# Antibody Fv variants against a Streptomyces DUF397 domain-containing protein

## The starting design and its site

The starting design is an antibody Fv set against the strands and N-terminal loop of a DUF397 domain-containing protein from Streptomyces. All structures and changes in binding described here are computed, not measured.

Target sequence: MNPVGCDGYEEHPLLHTRVRDTASRGEGELTAVTHELRGDGRSVRIAHIRPASGIEWTTSADNIRAAFEDPGAPTHRTA

Starting design: VH: QITLKESGPTLVKPTQTLTLTCTFSGFSLSTSKIGVSWIRQPPGKALEWLASIAGRRPNTYNPSLKSRLTVTKDTSKNQVVLTMTNMDPVDTATYYCARTDPGRFDYWGQGTLVTVSS VL: DIQMTQSPSSLSTSVGDRVTITCRASQDISSWLAWYQQKPGKAPKLLIYDASYLQSGVASRFSGSGSGTDFTFTISSLQPEDVATYFCQQKDEKPMTFGQGTKLEIK

Folding the sequences together gives this model.
């Protein structure tokens, strides 16, 4: 389990790297993983992804996968 | 363009409650990513984080001050309000509000000096 | 609480010099550290986030490195406008805490 910072932001190993959203098939930079409360009290993990257009979308953090490595972009991979 | 500004009293007597308002523009608190935080700086001392608020996430508070702090928001007015009870001369500081963009405070208000004195 | 210890507490050097400031965390904070600049009477300005990422609009002479407990902030070539206090901040554990600062002056 990845640590969660004091503002509810997860220390996800793919932060600041290119990811693929398996639900939408879109790719972009993972800019945040937030832990959000739903109306039923469940905590869900939301990935925030920024494409080249700059307009971010969200998906479940369970849907993200490492994507193509770009020369010059930082990439962090964990098992 | 992103701006934040603190407003409220500059002089407070010991035991009184401080209420500060942060009015911001150029962003909204409707998402879970972006928030607003309150940070203070006593004269000549390090910054001290007080509280953070964002959409769809619980408010967070400095544990040492939690019993004295409440932060609320009015998303339609682009305002966040800090309430701090039982003020003491040691609480004299410049109080800032800042935008929280995951893991960082990327835009700050100018700050307001609050003096706690008889 | 996580203590953030900066070194040195003050520094006086010449325009064009390389400046190095360190920050040590009292426990492993991974890369959850930011660097700020604060000029007298002004609010802090974010320079570096997540240890090594340059904030948008910040000059490329500023950089950061490190992970775990030991972090370094560097100005590759000091400019007159860089006179300020610099401090680090961790976001790993509540409460978020700041270093005491390093006051940078020009000889």
């Amino acid at each position: 389990m990845n640590p969660v910072g004091c503002d509810g932001y997860e220390e996800h190993p793919l932060l600041h790297t290119r990811v693929r959203d398996t639900a939408s098939r879109g790719e972009g930079e993972l800019t945040a993983v937030t832990h959000e409360l739903r109306g039923d009290g469940r905590s869900v993990r939301i990935a925030h992804i920024r494409p080249a257009s700059g307009i971010e979308w969200t998906t479940s953090a369970d849907n993200i996968r490492a994507a193509f490595e770009d020369p010059g972009a930082p990439t962090h991979r964990t098992a | 363009q992103i701006t934040l500004k603190e407003s409220g009293p500059t002089l407070v007597k010991p035991t009184q409650t401080l209420t500060l308002t942060c009015t911001f523009s150029g962003f909204s608190l409707s998402t879970s990513k972006i928030g607003v935080s309150w940070i203070r700086q006593p004269p000549g001392k390090a910054l001290e984080w007080l509280a953070s608020i964002a959409g769809r996430r619980p408010n967070t508070y400095n544990p040492s001050l939690k019993s004295r702090l409440t932060v609320t928001k009015d998303t339609s007015k682009n305002q966040v309000v800090l309430t701090m009870t039982n003020m003491d001369p040691v609480d004299t500081a410049t109080y800032y509000c800042a935008r929280t963009d995951p893991g960082r405070f990327d835009y700050w208000g100018q700050g307001t000096l609050v003096t706690v004195s008889s | 609480d996580i203590q953030m210890t900066q070194s040195p507490s003050s520094l006086s050097t010449s325009v064009g010099d390389r400046v190095t400031i360190t920050c040590r965390a009292s426990q492993d904070i991974s890369s959850w550290l930011a660097w700020y600049q604060q000029k007298p009477g002004k609010a802090p300005k974010l320079l570096i986030y997540d240890a090594s990422y340059l904030q948008s609009g910040v000059a490329s002479r500023f950089s950061g490195s490190g992970s775990g407990t030991d972090f370094t902030f560097t100005i590759s070539s000091l400019q007159p406008e860089d006179v300020a206090t610099y401090f680090c901040q961790q976001k790993d554990e509540k409460p978020m805490t700041f270093g005491q600062g390093t006051k940078l002056e020009i000889k």

Numbering is sequential along each chain and follows no antibody scheme. CDR-H1 and CDR-H2 lie along the target strand running from T31 to L37, and all three VH loops meet target Y9. On the VL side, CDR-L1 sits against target E11, CDR-L2 against H16 and CDR-L3 against C6.

## CDR-H1 and CDR-H3 on the strands

The first mutation is VH K33L. The lysine forms a salt bridge with target E56, hydrogen-bonds to T31 and rests on A32 and H48, close to the like-charged R50, while its backbone bonds to target Y9. This binder is predicted to bind far more weakly than the starting design. No reliable pose emerges, but leucine can supply neither the charge nor the side-chain hydrogen bond, which may explain the loss.

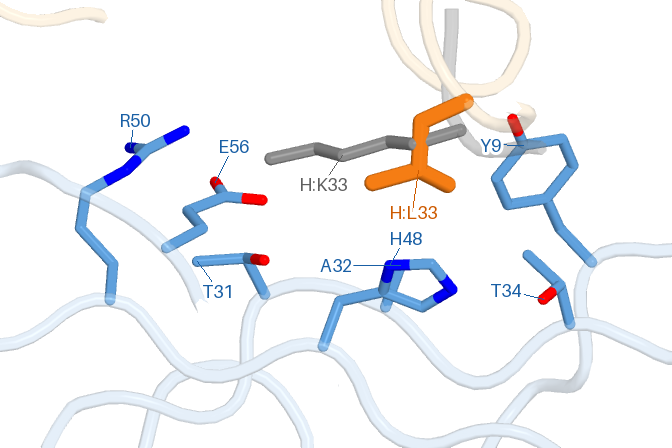
VH K33L near target Y9, T31, H48 and E56, with the old side chain in gray, the new one in orange and target residues in blue. The close-ups each come from a single predicted structure, whose polar contacts are dashed; the text follows the consensus of the predictions, so the two can differ.

VH P102L replaces a proline lying against target Y9 and A32. In the prediction, the binder ends up binding worse. Its placement is uncertain, though leucine may be too large for this spot.

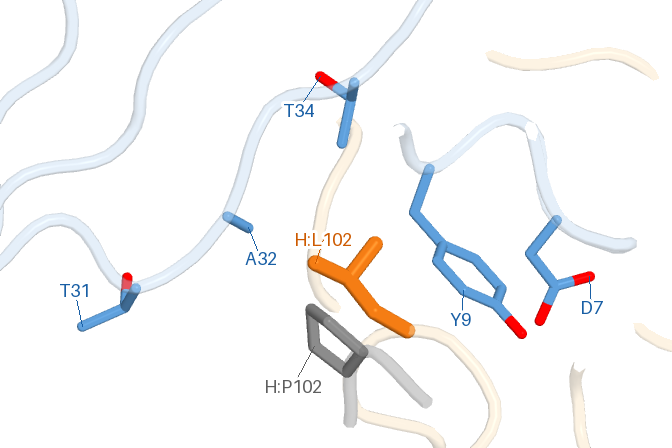
VH P102L beside target D7, Y9 and A32.

VH S32K changes a serine that hydrogen-bonds to target T34, E36 and H48. In this variant, the modelled bond with the target is weaker than in the starting design. The new contacts cannot be assigned with confidence. A long lysine probably cannot reproduce the bonds of a short hydroxyl side chain, even with an acid nearby.

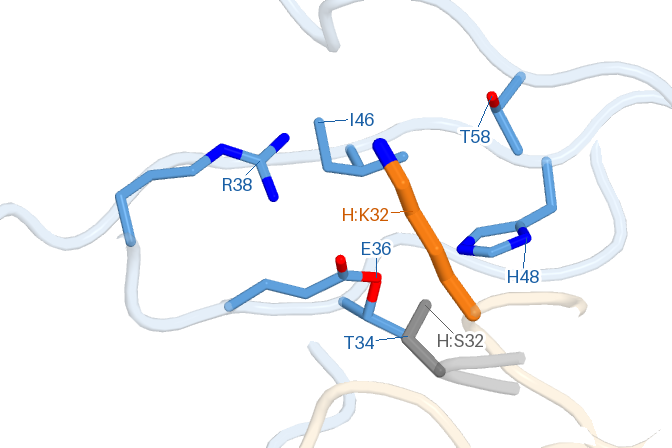
VH S32K among target T34, E36, R38 and H48.

## The CDR3 loops and the target's N-terminal region

VL P95S alters a CDR-L3 proline that has no steady contact with the target. This binder is predicted to bind more strongly than the starting design and becomes the best design so far. The serine only grazes target C6, but VH T60 gains packing and a hydrogen bond to the backbone of that cysteine, and VL W32 reaches target P3. The benefit may therefore be indirect, with a less constrained loop letting the surrounding residues settle.

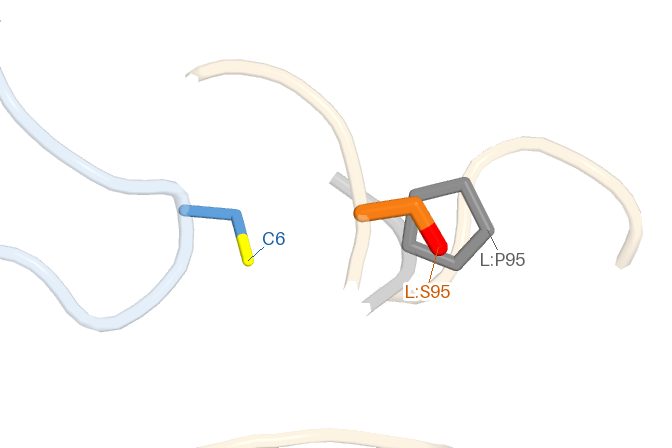
VL P95S next to target C6.

VH P102L is now made with VL S95 present, again replacing the proline against target Y9 and A32. The binder ends up with much worse computed binding than the best design so far. There is no dependable pose, and crowding remains a plausible cause.

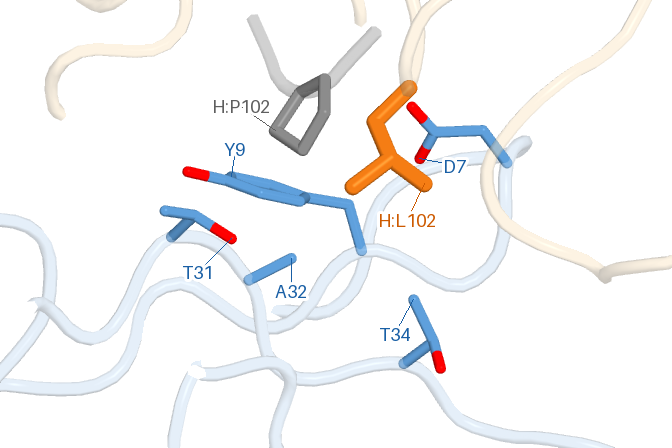
VH P102L with target Y9, T31 and A32.

## The VH loops and neighbouring CDR-L3

The next variant is VH K33A + VH D101F + VL D92N. Beforehand, the lysine pairs with target E56, VH D101 brushes target Y9, and VL D92 shares a backbone hydrogen bond with target C6. Here the predicted bond with the target is far weaker than in the best design so far. VH A33 touches only target T34, VH F101 scarcely reaches E56, and VL N92 keeps the backbone bond. VH S32 also loses its hydrogen bond to target E36, and VH R57 lets go of Y9. Removal of the lysine is a likely contributor, although the three mutations cannot be separated.

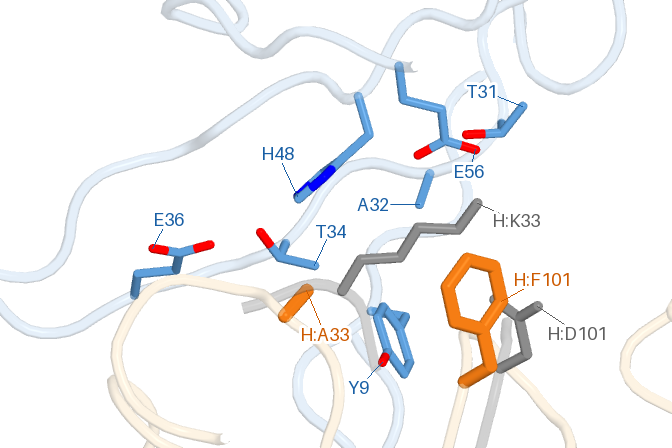
VH K33A + VH D101F near target Y9, T34 and E56.

VH K33Y puts an aromatic ring in place of the lysine that bonds to target T31 and E56. This binder is expected to bind far more weakly than the best design so far. The tyrosine lies on target T34, E36 and H48, while VH R56 loses a salt bridge to E36 and VH R57 loses its hold on Y9. The ring's packing apparently cannot repay the lost polar contacts.

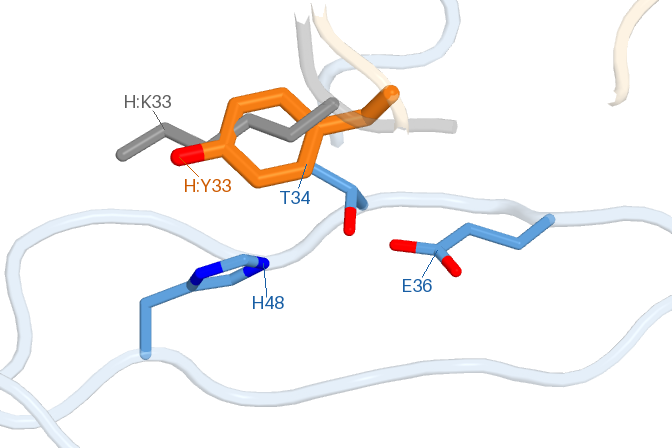
VH K33Y by target T34, E36 and H48, with the old binder laid onto the new pose.

VH P58W replaces a CDR-H2 proline resting on target L37. As modelled, the binder ends up binding worse. Tryptophan still rests on that leucine, and the VH G103 backbone gains a hydrogen bond to target D7, so the contacts do not explain the decline.

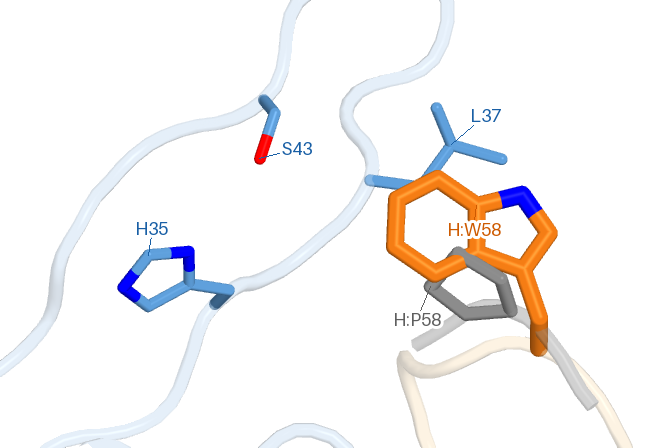
VH P58W near target H35, L37 and S43.

VH T60V + VH P102G + VL E93S changes three loops. The threonine touches target C6 and bonds to its backbone, the proline lies on target Y9 and A32, and the glutamate skims target P3 through C6. In this variant, the computed bond with the target is stronger than in the best design so far, and all three mutations are carried forward.

VH V60 keeps the packing on target C6, and VL S93 remains peripheral. Target Y9 now hydrogen-bonds to VH D101 and the VH G102 backbone and lies against VH K33, while the VH G103 backbone bonds to target D7. VH R57 gives up its hydrogen bond to target Y9 and its contact with T34. Glycine may let CDR-H3 fit more closely around the target loop, but no single mutation can be credited.

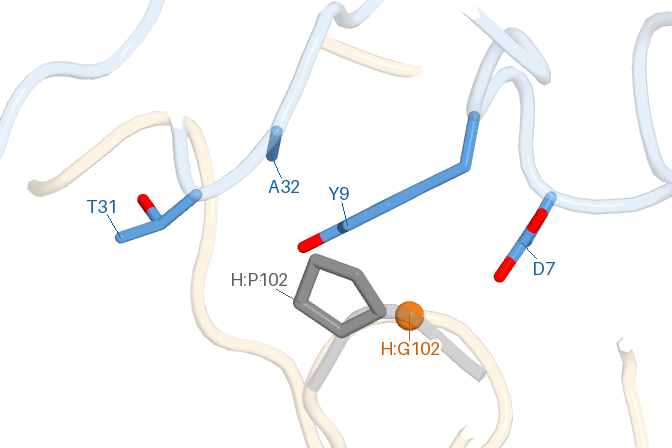
VH P102G with target D7, Y9, T31 and A32.

## VH positions around target Y9

VH K33T shortens the side chain that now lies against target Y9, A32 and H48 and bonds to T31 and E56. This binder is predicted to bind far more weakly than the best design so far. Threonine retains the backbone bond to target Y9 and the contact with H48. Being short and neutral, it seems unable to replace the links to target T31 and E56.

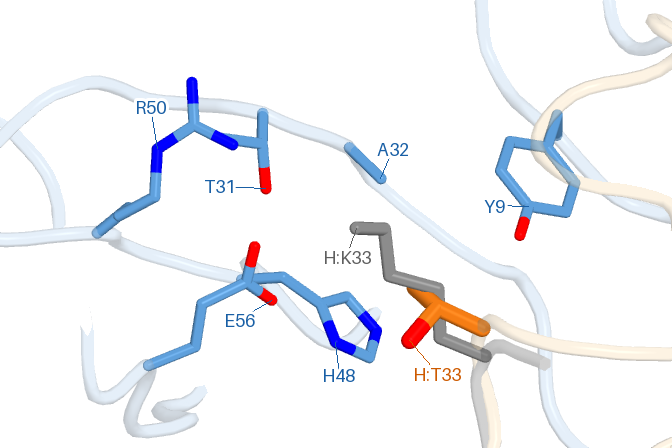
VH K33T among target Y9, T31, H48 and E56.

VH K33Y returns in the current background, where the lysine still pairs with target E56. The binder ends up with far worse predicted binding. This time tyrosine hydrogen-bonds to target E56 and lies on Y9 and H48, but the bond to T31 is gone and VH R57 leaves Y9. A neutral hydrogen bond appears to be a poor substitute for the salt bridge, which fits every replacement made here.

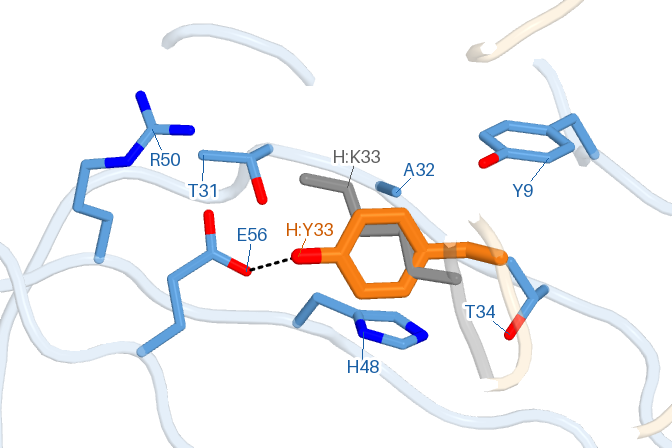
VH K33Y with target Y9, T31, H48 and E56.

VH R57M replaces an arginine that bonds to the backbone of target D7 and leans on Y9. In this variant, the modelled bond with the target is about as strong as in the best design so far, which keeps its arginine. Methionine settles against target T34 and E36 instead, and this packing may offset what is lost.

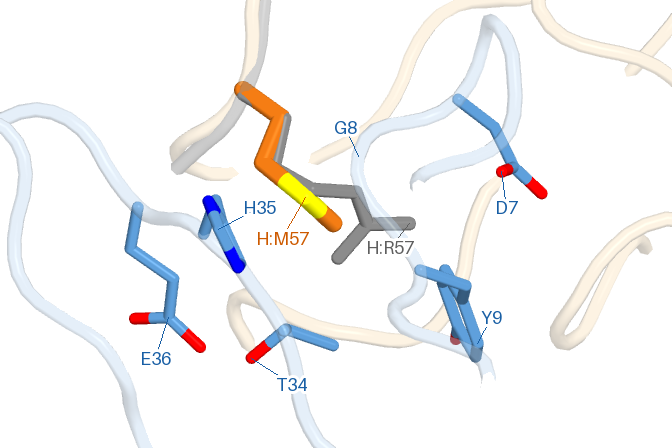
VH R57M near target D7, Y9, T34 and E36.

VH G102I adds a branched side chain where glycine bonds to target Y9 through its backbone. By computation, the binder ends up binding far worse. Isoleucine keeps that bond and touches target Y9 and A32, but Y9 loses its packing with VH K33 and its hydrogen bond to VH D101. As with leucine, bulk here probably disturbs the fit around this tyrosine.

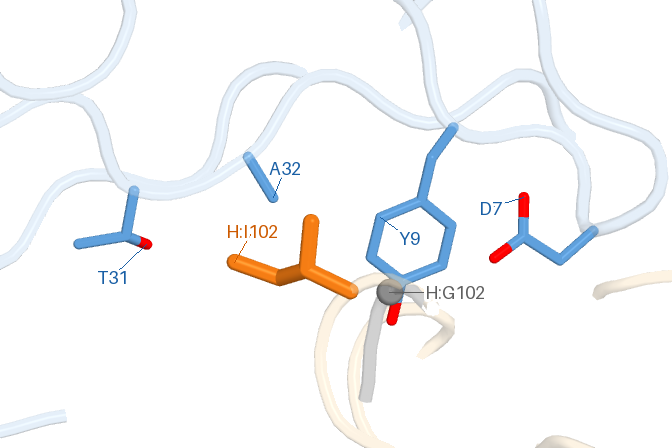
VH G102I beside target D7, Y9 and A32.

## The VL loops and CDR-H2

VL S30Y changes a CDR-L1 serine that hydrogen-bonds to target E11. This binder is predicted to bind more strongly than the best design so far and takes its place. The tyrosine lies against target P3 and E11, and VL W32 gains a hydrogen bond to E11, although VL K91 loses contact with target G5. The ring probably helps by covering more surface while the glutamate still has a polar partner.

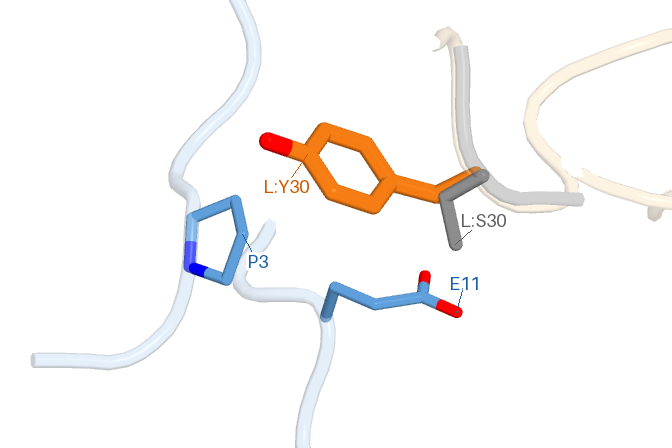
VL S30Y next to target P3 and E11.

VH R57W + VL Y53H + VL K91H alters both chains. The arginine bonds to the target D7 backbone and now touches Y9, H35 and E36; the tyrosine rests on target H16; and the lysine forms a salt bridge with target D7. In this variant, the expected bond with the target is far weaker than in the best design so far. No trustworthy pose is available. Losing two positive side chains near target D7 could be responsible, but the individual effects are unresolved.

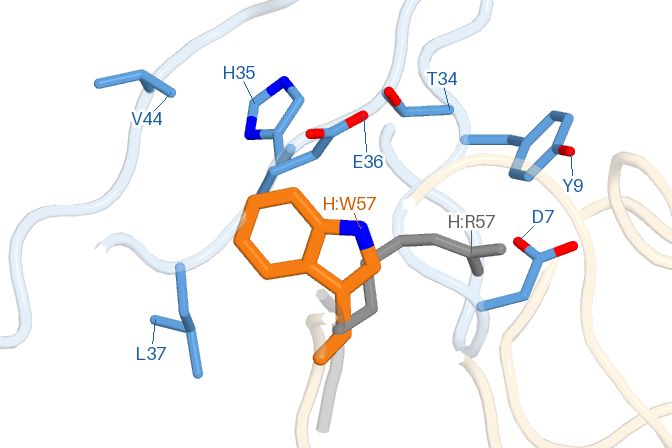
VH R57W near target D7, Y9, H35 and E36, with the variant laid onto the earlier design's pose.

VL Y53F removes the hydroxyl from the ring that rests on target H16. This binder is predicted to bind about as strongly as the best design so far, and the mutation is not retained. Phenylalanine makes the same contact, suggesting that the hydroxyl adds little.

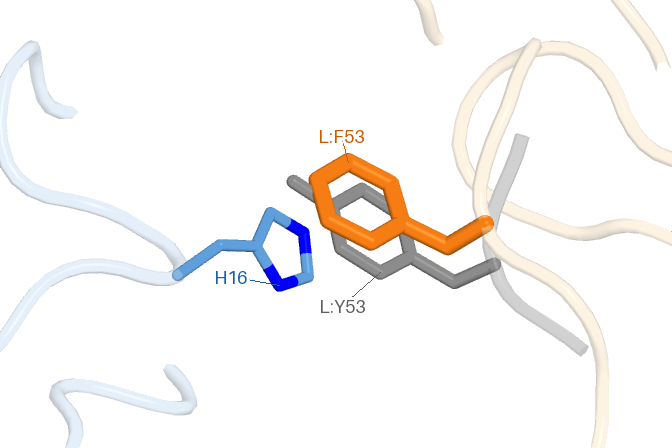
VL Y53F beside target H16.

## The whole interface

The best design overall carries VH T60V + VH P102G + VL S30Y + VL E93S + VL P95S. It is predicted to bind far better than the start, and its interface is modelled with confidence.

Final design: VH: QITLKESGPTLVKPTQTLTLTCTFSGFSLSTSKIGVSWIRQPPGKALEWLASIAGRRPNVYNPSLKSRLTVTKDTSKNQVVLTMTNMDPVDTATYYCARTDGGRFDYWGQGTLVTVSS VL: DIQMTQSPSSLSTSVGDRVTITCRASQDIYSWLAWYQQKPGKAPKLLIYDASYLQSGVASRFSGSGSGTDFTFTISSLQPEDVATYFCQQKDSKSMTFGQGTKLEIK

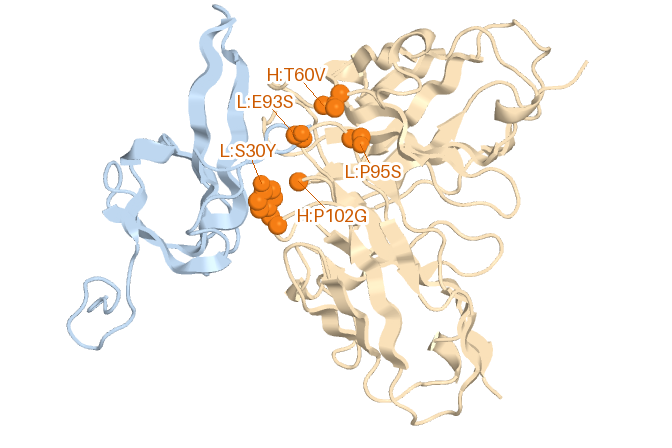
The whole final complex, with the target in pale blue, the binder in pale orange and side chains that differ from the start as orange spheres.

On the target's strands, the predictions most clearly favor lysine at VH 33, whose length and charge suit target T31 and E56. They prefer a small hydrogen-bonding serine to lysine at VH 32, and proline to tryptophan at VH 58, against target L37.

Along the target's N-terminal loop, they favor a compact residue at VH 102, with glycine and its CDR-H3 neighbours bonding to target Y9 and D7. Glycine's advantage over proline is seen only together with VH V60 and VL S93. They also favor an aromatic tyrosine at VL 30, beside VL W32 on target P3 and E11, and serine over proline at VL 95. The salt bridge from VL K91 to target D7 seems worth preserving, although it is not tested alone.

Methionine at VH 57 and phenylalanine at VL 53 are tolerated. The single changes most costly to predicted binding, and so the ones to avoid, are neutral replacements at VH 33 and bulky aliphatic side chains at VH 102.